# Shaping a minibinder against an EthD family reductase

A tryptophan in a β-strand was the only aromatic residue of the site considered here, a stretch of helix, strand and loop on an EthD family reductase from Actinomycetota. The binder was a 64-residue miniprotein. The structures and binding effects that follow, however plausible, were computed rather than measured.

Target: MSKEPQTFAKWVVIWNLPPDTDVEAWEEWYWGHHVPLAIKMPGQVKYTVSKVEHVMYGAGYYRIAEQFFPDMDTLLASINSPEGKAVADDAGEFVVDLQLLASVETDVALDN

Starting binder: MARRRRRSERFAGLYAETIYLDDGSTLYVFLILYYDEDDTLYVDIVIYDSATGEWYETEIEIDQ

Each step applied swaps to the running best, initially the starting binder, and only improvements were carried forward. Swaps always refer to binder residues.

## The binder's N-terminal loop and first two strands

Step 1 made the loop swaps Arg5Asn and Ser8Gly. The starting binder had no reliable placement on the target, so none of its residues had assignable contacts. In summary, the predicted change was neutral, and the placement stayed uncertain.

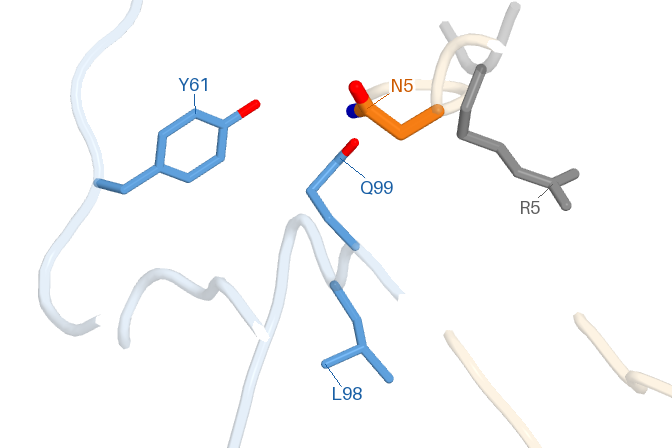
Arg5Asn with target Tyr61, Leu98 and Gln99, showing the old side chain in gray, the new in orange and the target's residues in blue. Each close-up shows one of several predicted models, with close polar atoms joined by dashes; the text goes by what most predictions agree on, which may be fewer bonds.

Step 2 paired Ser8Gly with Gly53Arg in the fourth strand. The pair was predicted to be neutral for binding. Neither new residue held a steady contact with the target.

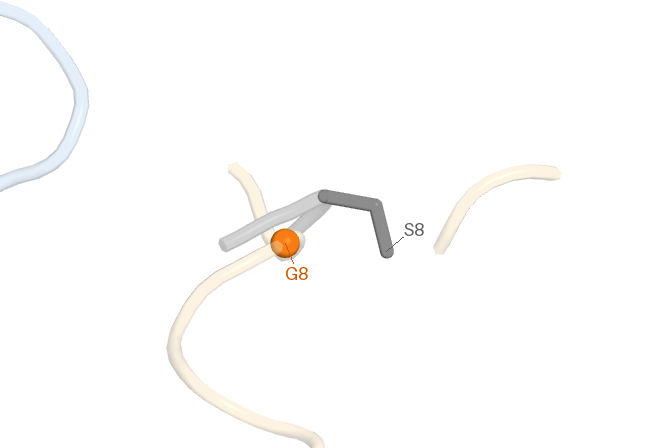
Ser8Gly, with no target residue near enough to draw.

Step 3 introduced Thr18Val in the first strand and Tyr28Asp in the second. Together they decreased the predicted affinity. No dependable pose emerged to explain this, although both swaps removed a hydroxyl and one traded a ring for a charge.

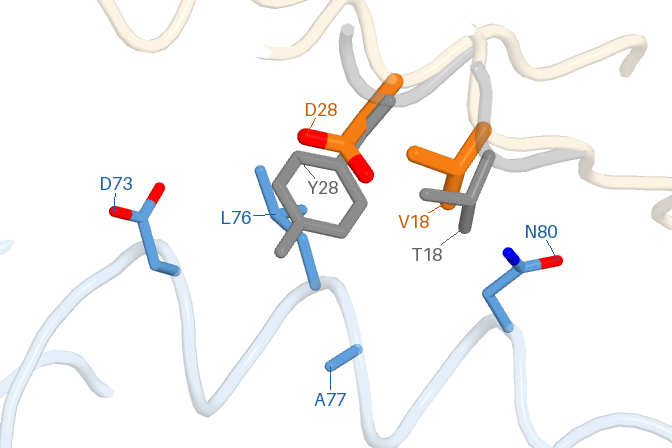
Tyr28Asp and Thr18Val with target Asp73, Leu76, Ala77 and Asn80.

Step 4 combined Ser8Arg with Glu17Tyr in the first strand. Computed affinity turned out essentially unchanged, and the binder remained without a defined position.

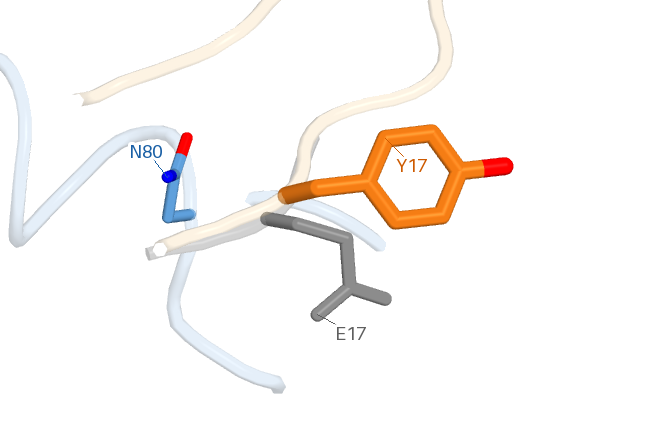
Glu17Tyr with target Asn80.

Step 5 brought Arg7Phe and Tyr28Lys. The prediction amounted to a setback. The pose was again unresolved, but both attempts to put a charge at position 28 had now accompanied a loss.

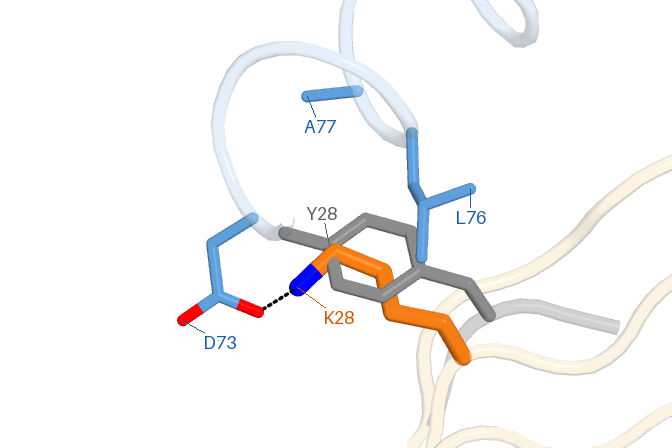
Tyr28Lys with target Asp73, Leu76 and Ala77.

Step 6 joined Ser8Arg to Ile19Val in the first strand. Relative to the running best, these were expected to be neutral. Neither replacement engaged the target consistently.

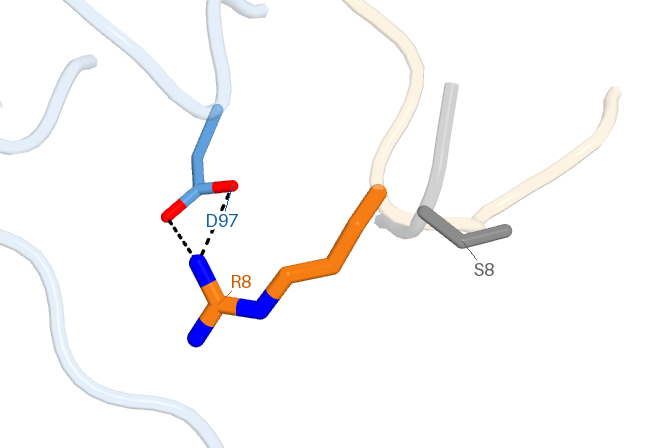
Ser8Arg with target Asp97.

## The target's helical face

Step 7 made Ala16Pro, in the first strand, and Gly53Arg, again without known contacts for the old residues. The pair increased the predicted affinity and became the running best. Pro16 lay against target Ile79, Asn80 and Lys85, while Arg53 found no lasting partner. Proline's ring may have supplied a compact nonpolar surface and stiffened the backbone, although it was never tested alone.

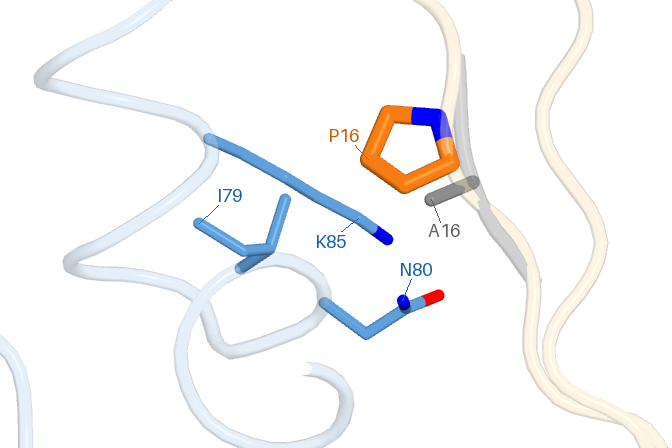
Ala16Pro with target Ile79, Asn80 and Lys85.

Step 8 applied Pro16Gln to that newly placed residue, along with Ser50Tyr at a loop serine that grazed target Asp73. Predicted affinity turned out far lower. The binder lost its defined pose, perhaps because a flexible, polar glutamine could not stand in for the ring, though the bulky tyrosine could also have interfered.

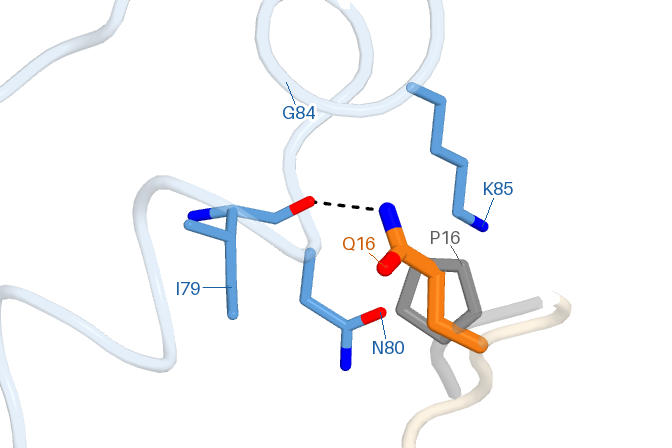
Pro16Gln with target Ile79, Asn80, Gly84 and Lys85.

Step 9 made Arg5Gln and Tyr28Phe. Arg5 had brushed target Gln99, and Tyr28 had rested on target Asp73, Leu76 and Ala77. The computed result was a neutral change. Gln5 hydrogen-bonded to target Gln99 and the backbone of Leu98, with no evident net benefit. Phe28 kept the tyrosine's partners, suggesting that the ring mattered more than its hydroxyl.

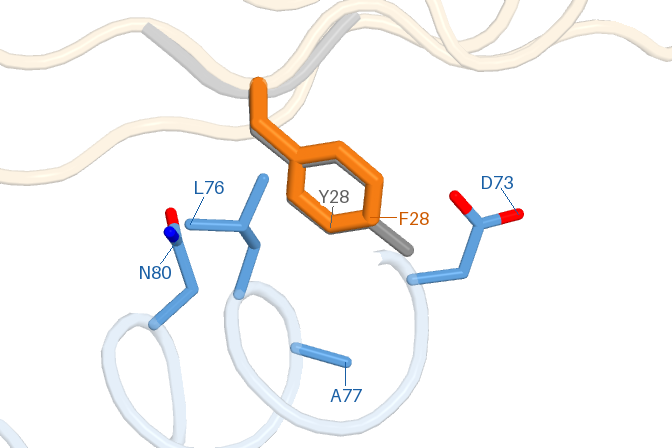
Tyr28Phe with target Asp73, Leu76, Ala77 and Asn80.

## The region around target Leu98 and its neighbours

Step 10 introduced Phe11Met and Trp55Leu. Phe11 had packed against target Leu98 and Leu100, and Trp55 had covered target Met72, Leu76 and Ala102. The pair was predicted to be severely detrimental. No reliable pose survived, plausibly because two separate nonpolar patches lost their aromatic partners at once.

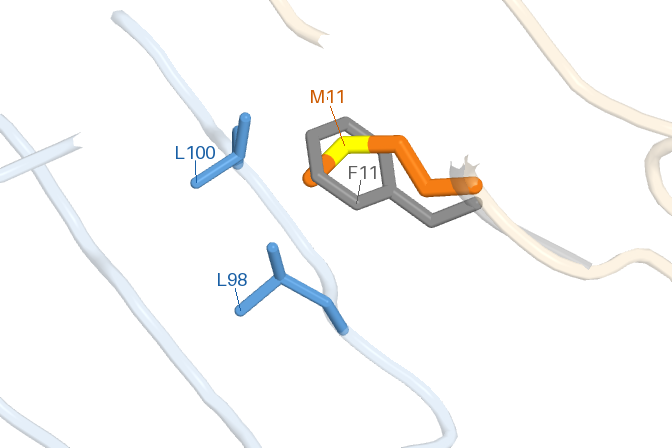
Phe11Met, laid onto the earlier design's pose, with target Leu98 and Leu100.

Step 11 tried Phe11Tyr, at the ring facing those same leucines, with Glu17Tyr, where the binder's backbone had hydrogen-bonded to target Asn80. These swaps decreased the modelled affinity, and the placement became uncertain. A hydroxyl among leucines may have been costly, but Tyr17 could not be excluded, since its earlier neutral showing came in a binder with no settled pose.

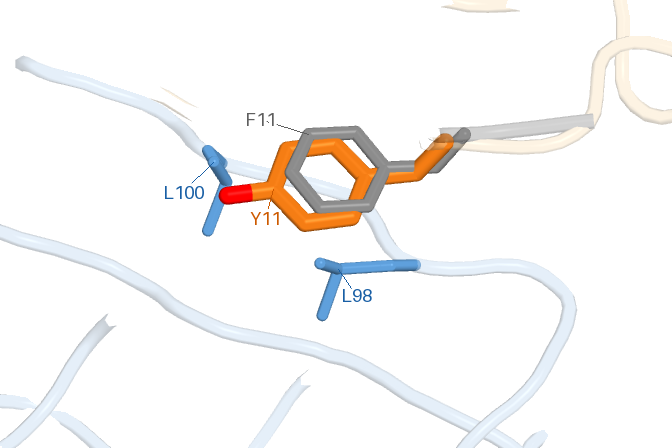
Phe11Tyr with target Leu98 and Leu100.

Step 12 made Arg5Asp and Thr18Asn. Arg5 had only skimmed target Gln99, whereas Thr18 had formed backbone and side-chain hydrogen bonds with target Asn80. Predicted affinity came out lower, with no trustworthy pose. Asparagine may have lacked threonine's geometry and preference for strands, or the new acid may have been unwelcome near target Asp97.

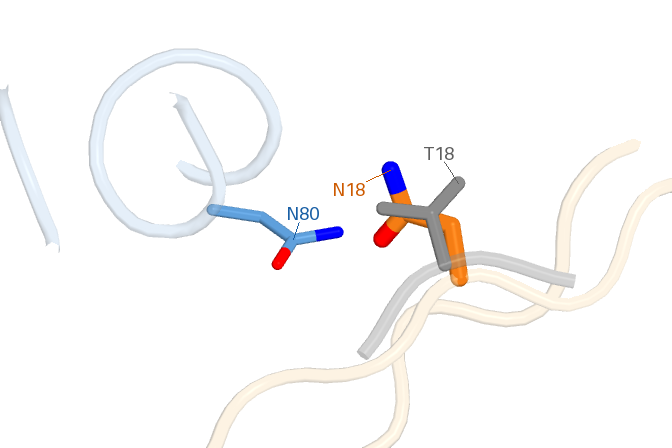
Thr18Asn with target Asn80.

Step 13 combined Ser8Gly with Tyr34Gln in the second strand; neither old residue had touched the target steadily. The prediction was an improvement, giving a new running best. Gly8 made a backbone hydrogen bond to target Asp97, while Gln34 remained unengaged. Binder Phe11 lost contact with target Leu100, and Tyr28 with target Asp73. Glycine's flexibility may have let the loop settle, but it had shown no benefit in steps 1 and 2, so any effect presumably depended on the other swaps now present.

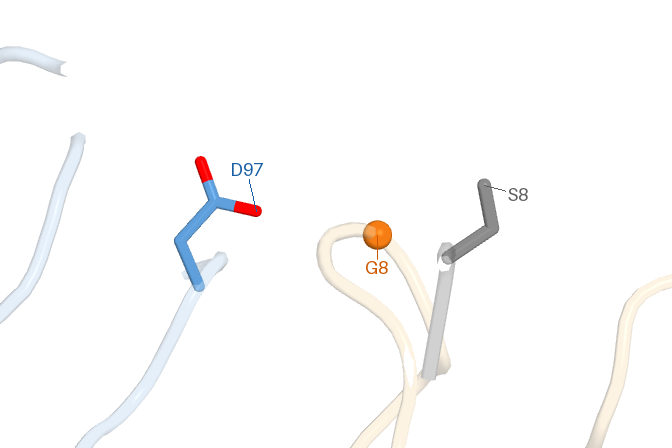
Ser8Gly with target Asp97.

Step 14 made Phe11Leu and Phe30Leu. Phe11 had by then lain against target Gly92 and Leu98, and Phe30 against target Leu76 and Ile79. The pair was predicted to benefit binding and was carried forward. Leu11 met target Val95 and Leu98, and Leu30 reached target Trp11. Binder Glu9 gained a backbone-to-backbone hydrogen bond with target Asp97, and Pro16 extended to target Ala88, although Thr18 lost its backbone bond to target Asn80. The smaller, branched side chains may jointly have allowed a closer fit.

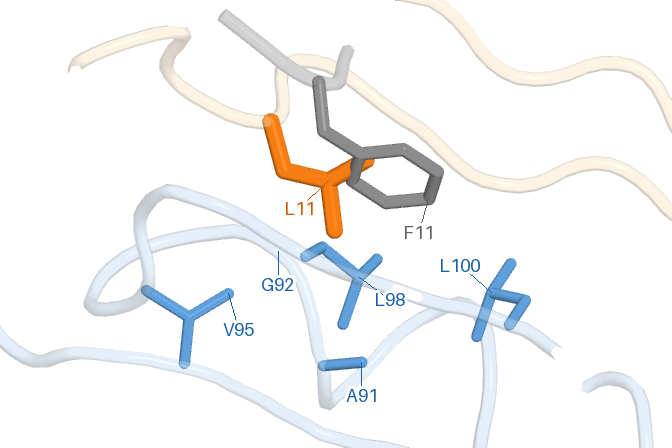
Phe11Leu with target Ala91, Gly92, Val95, Leu98 and Leu100.

## The flanks and middle of the site

Step 15 paired Ile32Leu, at a residue in marginal contact with target Leu100, with Trp55Val, at the ring spanning target Met72, Leu76 and Ala102. The swaps decreased the predicted affinity. Leu32 only grazed target Leu98 and Leu100, and Val55 held no steady contact. Binder Tyr28 left target Ala77 and Tyr48 left target Met72, despite a new salt bridge from Glu17 to target Lys85. Valine was probably too small to cover the patch, as leucine may have been earlier.

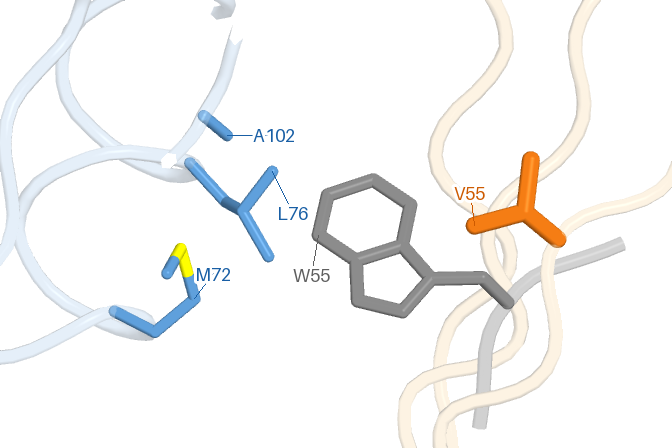
Trp55Val with target Met72, Leu76 and Ala102.

Step 16 made Glu9Asn and Tyr28Ile. Glu9 had paired its backbone with target Asp97, and Tyr28 had covered target Leu76, Ala77 and Asn80. Computed affinity turned out lower. Asn9 preserved the backbone bond, but Ile28 reached only Leu76, suggesting that nonpolar character could not replace a ring's breadth. Binder Arg53 gained a salt bridge to target Asp73, while Arg7 lost its bridge to target Asp97 and Tyr48 parted from target Met72.

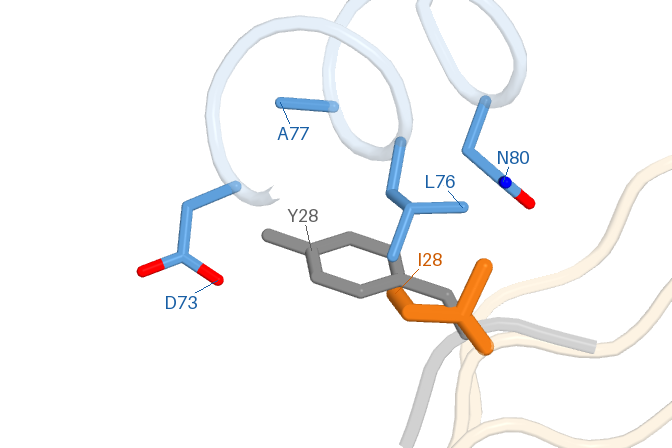
Tyr28Ile with target Asp73, Leu76, Ala77 and Asn80.

Step 17 applied Glu9Lys to the same backbone-paired residue, together with Leu14Ser, where leucine had rested on target Ala88. The prediction was a large setback. Lys9 merely brushed target Val96 and Asp97, Ser14 scarcely reached target Ala88 and Asp89, and the Arg7 salt bridge disappeared. Lost nonpolar packing and a disturbed loop could both have contributed.

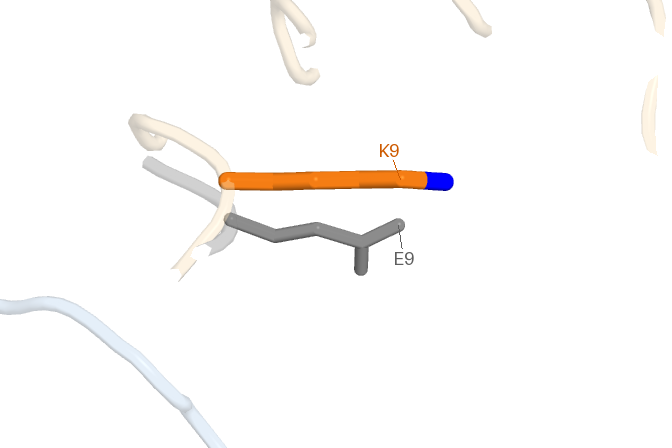
Glu9Lys, with no target residue near enough to draw.

Step 18 introduced Leu14Phe and Ile32Ser, replacing the leucine on target Ala88 and the isoleucine at the fringe of target Leu100. The pair was expected to be strongly detrimental. Phe14 spread across target Ala88, Leu98 and Leu100, Ser32 still grazed Leu100, and the bridge from binder Glu17 to target Lys85 appeared. However, Glu9 lost its backbone bond to target Asp97, and Leu11 left target Val95. The larger ring may have displaced its neighbours, or serine may have weakened the binder's sheet.

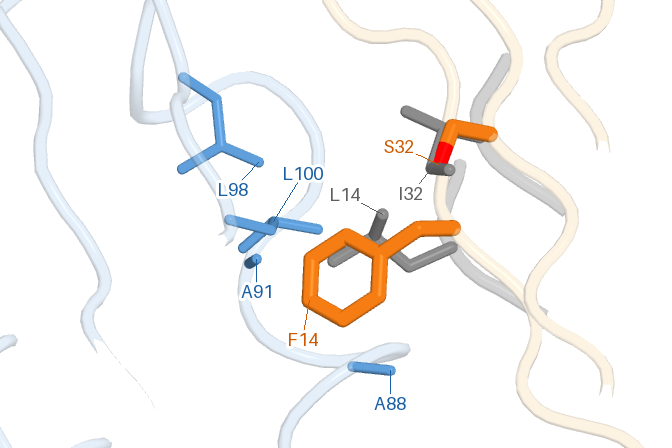
Leu14Phe and Ile32Ser with target Ala88, Ala91, Leu98 and Leu100.

## What the target wants from a binder

The best design came from step 14 and carried Ser8Gly, Phe11Leu, Ala16Pro, Phe30Leu, Tyr34Gln and Gly53Arg. It was predicted to bind far better than the starting binder, with a confidently modelled interface.

Final binder: MARRRRRGERLAGLYPETIYLDDGSTLYVLLILQYDEDDTLYVDIVIYDSATREWYETEIEIDQ

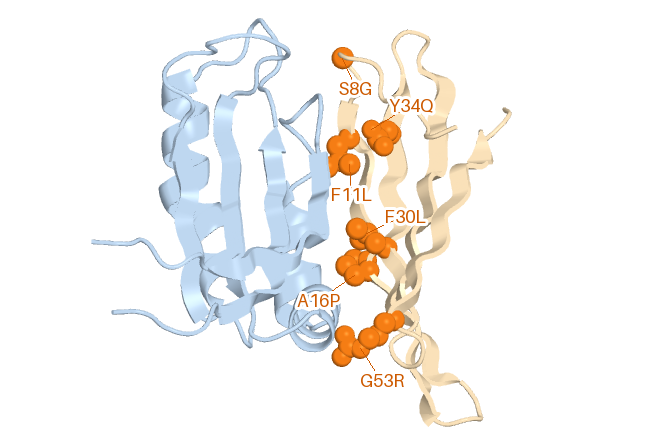
The final complex, with the target in pale blue, the binder in pale orange and side chains that differ from the start as orange spheres.

Because swaps came in pairs, preferences at single positions remained inferences. On the target's helical face, the predictions favored binder Pro16 against Ile79, Asn80, Lys85 and Ala88, with the Glu17 backbone and the Thr18 side chain hydrogen-bonding to Asn80. They also favored broad aromatics: tyrosine or phenylalanine at binder position 28 over target Leu76 and Ala77, and binder Tyr48 and Trp55 over target Met72 and Leu76.

Elsewhere they favored leucines at binder positions 11, 14 and 30, facing target Val95 and Leu98, Ala88, and Trp11, respectively. Target Asp97 was held by a salt bridge from binder Arg7 and backbone bonds from Gly8 and Glu9, while binder Arg10 leaned on target Val96.

The predictions argued against charged or aliphatic replacements at binder position 28, smaller residues at 55, serine or phenylalanine at 14, methionine or tyrosine at 11, and giving up Glu9, Pro16 or Thr18. New peripheral salt bridges did not rescue designs that had lost this packing or the hold on target Asp97.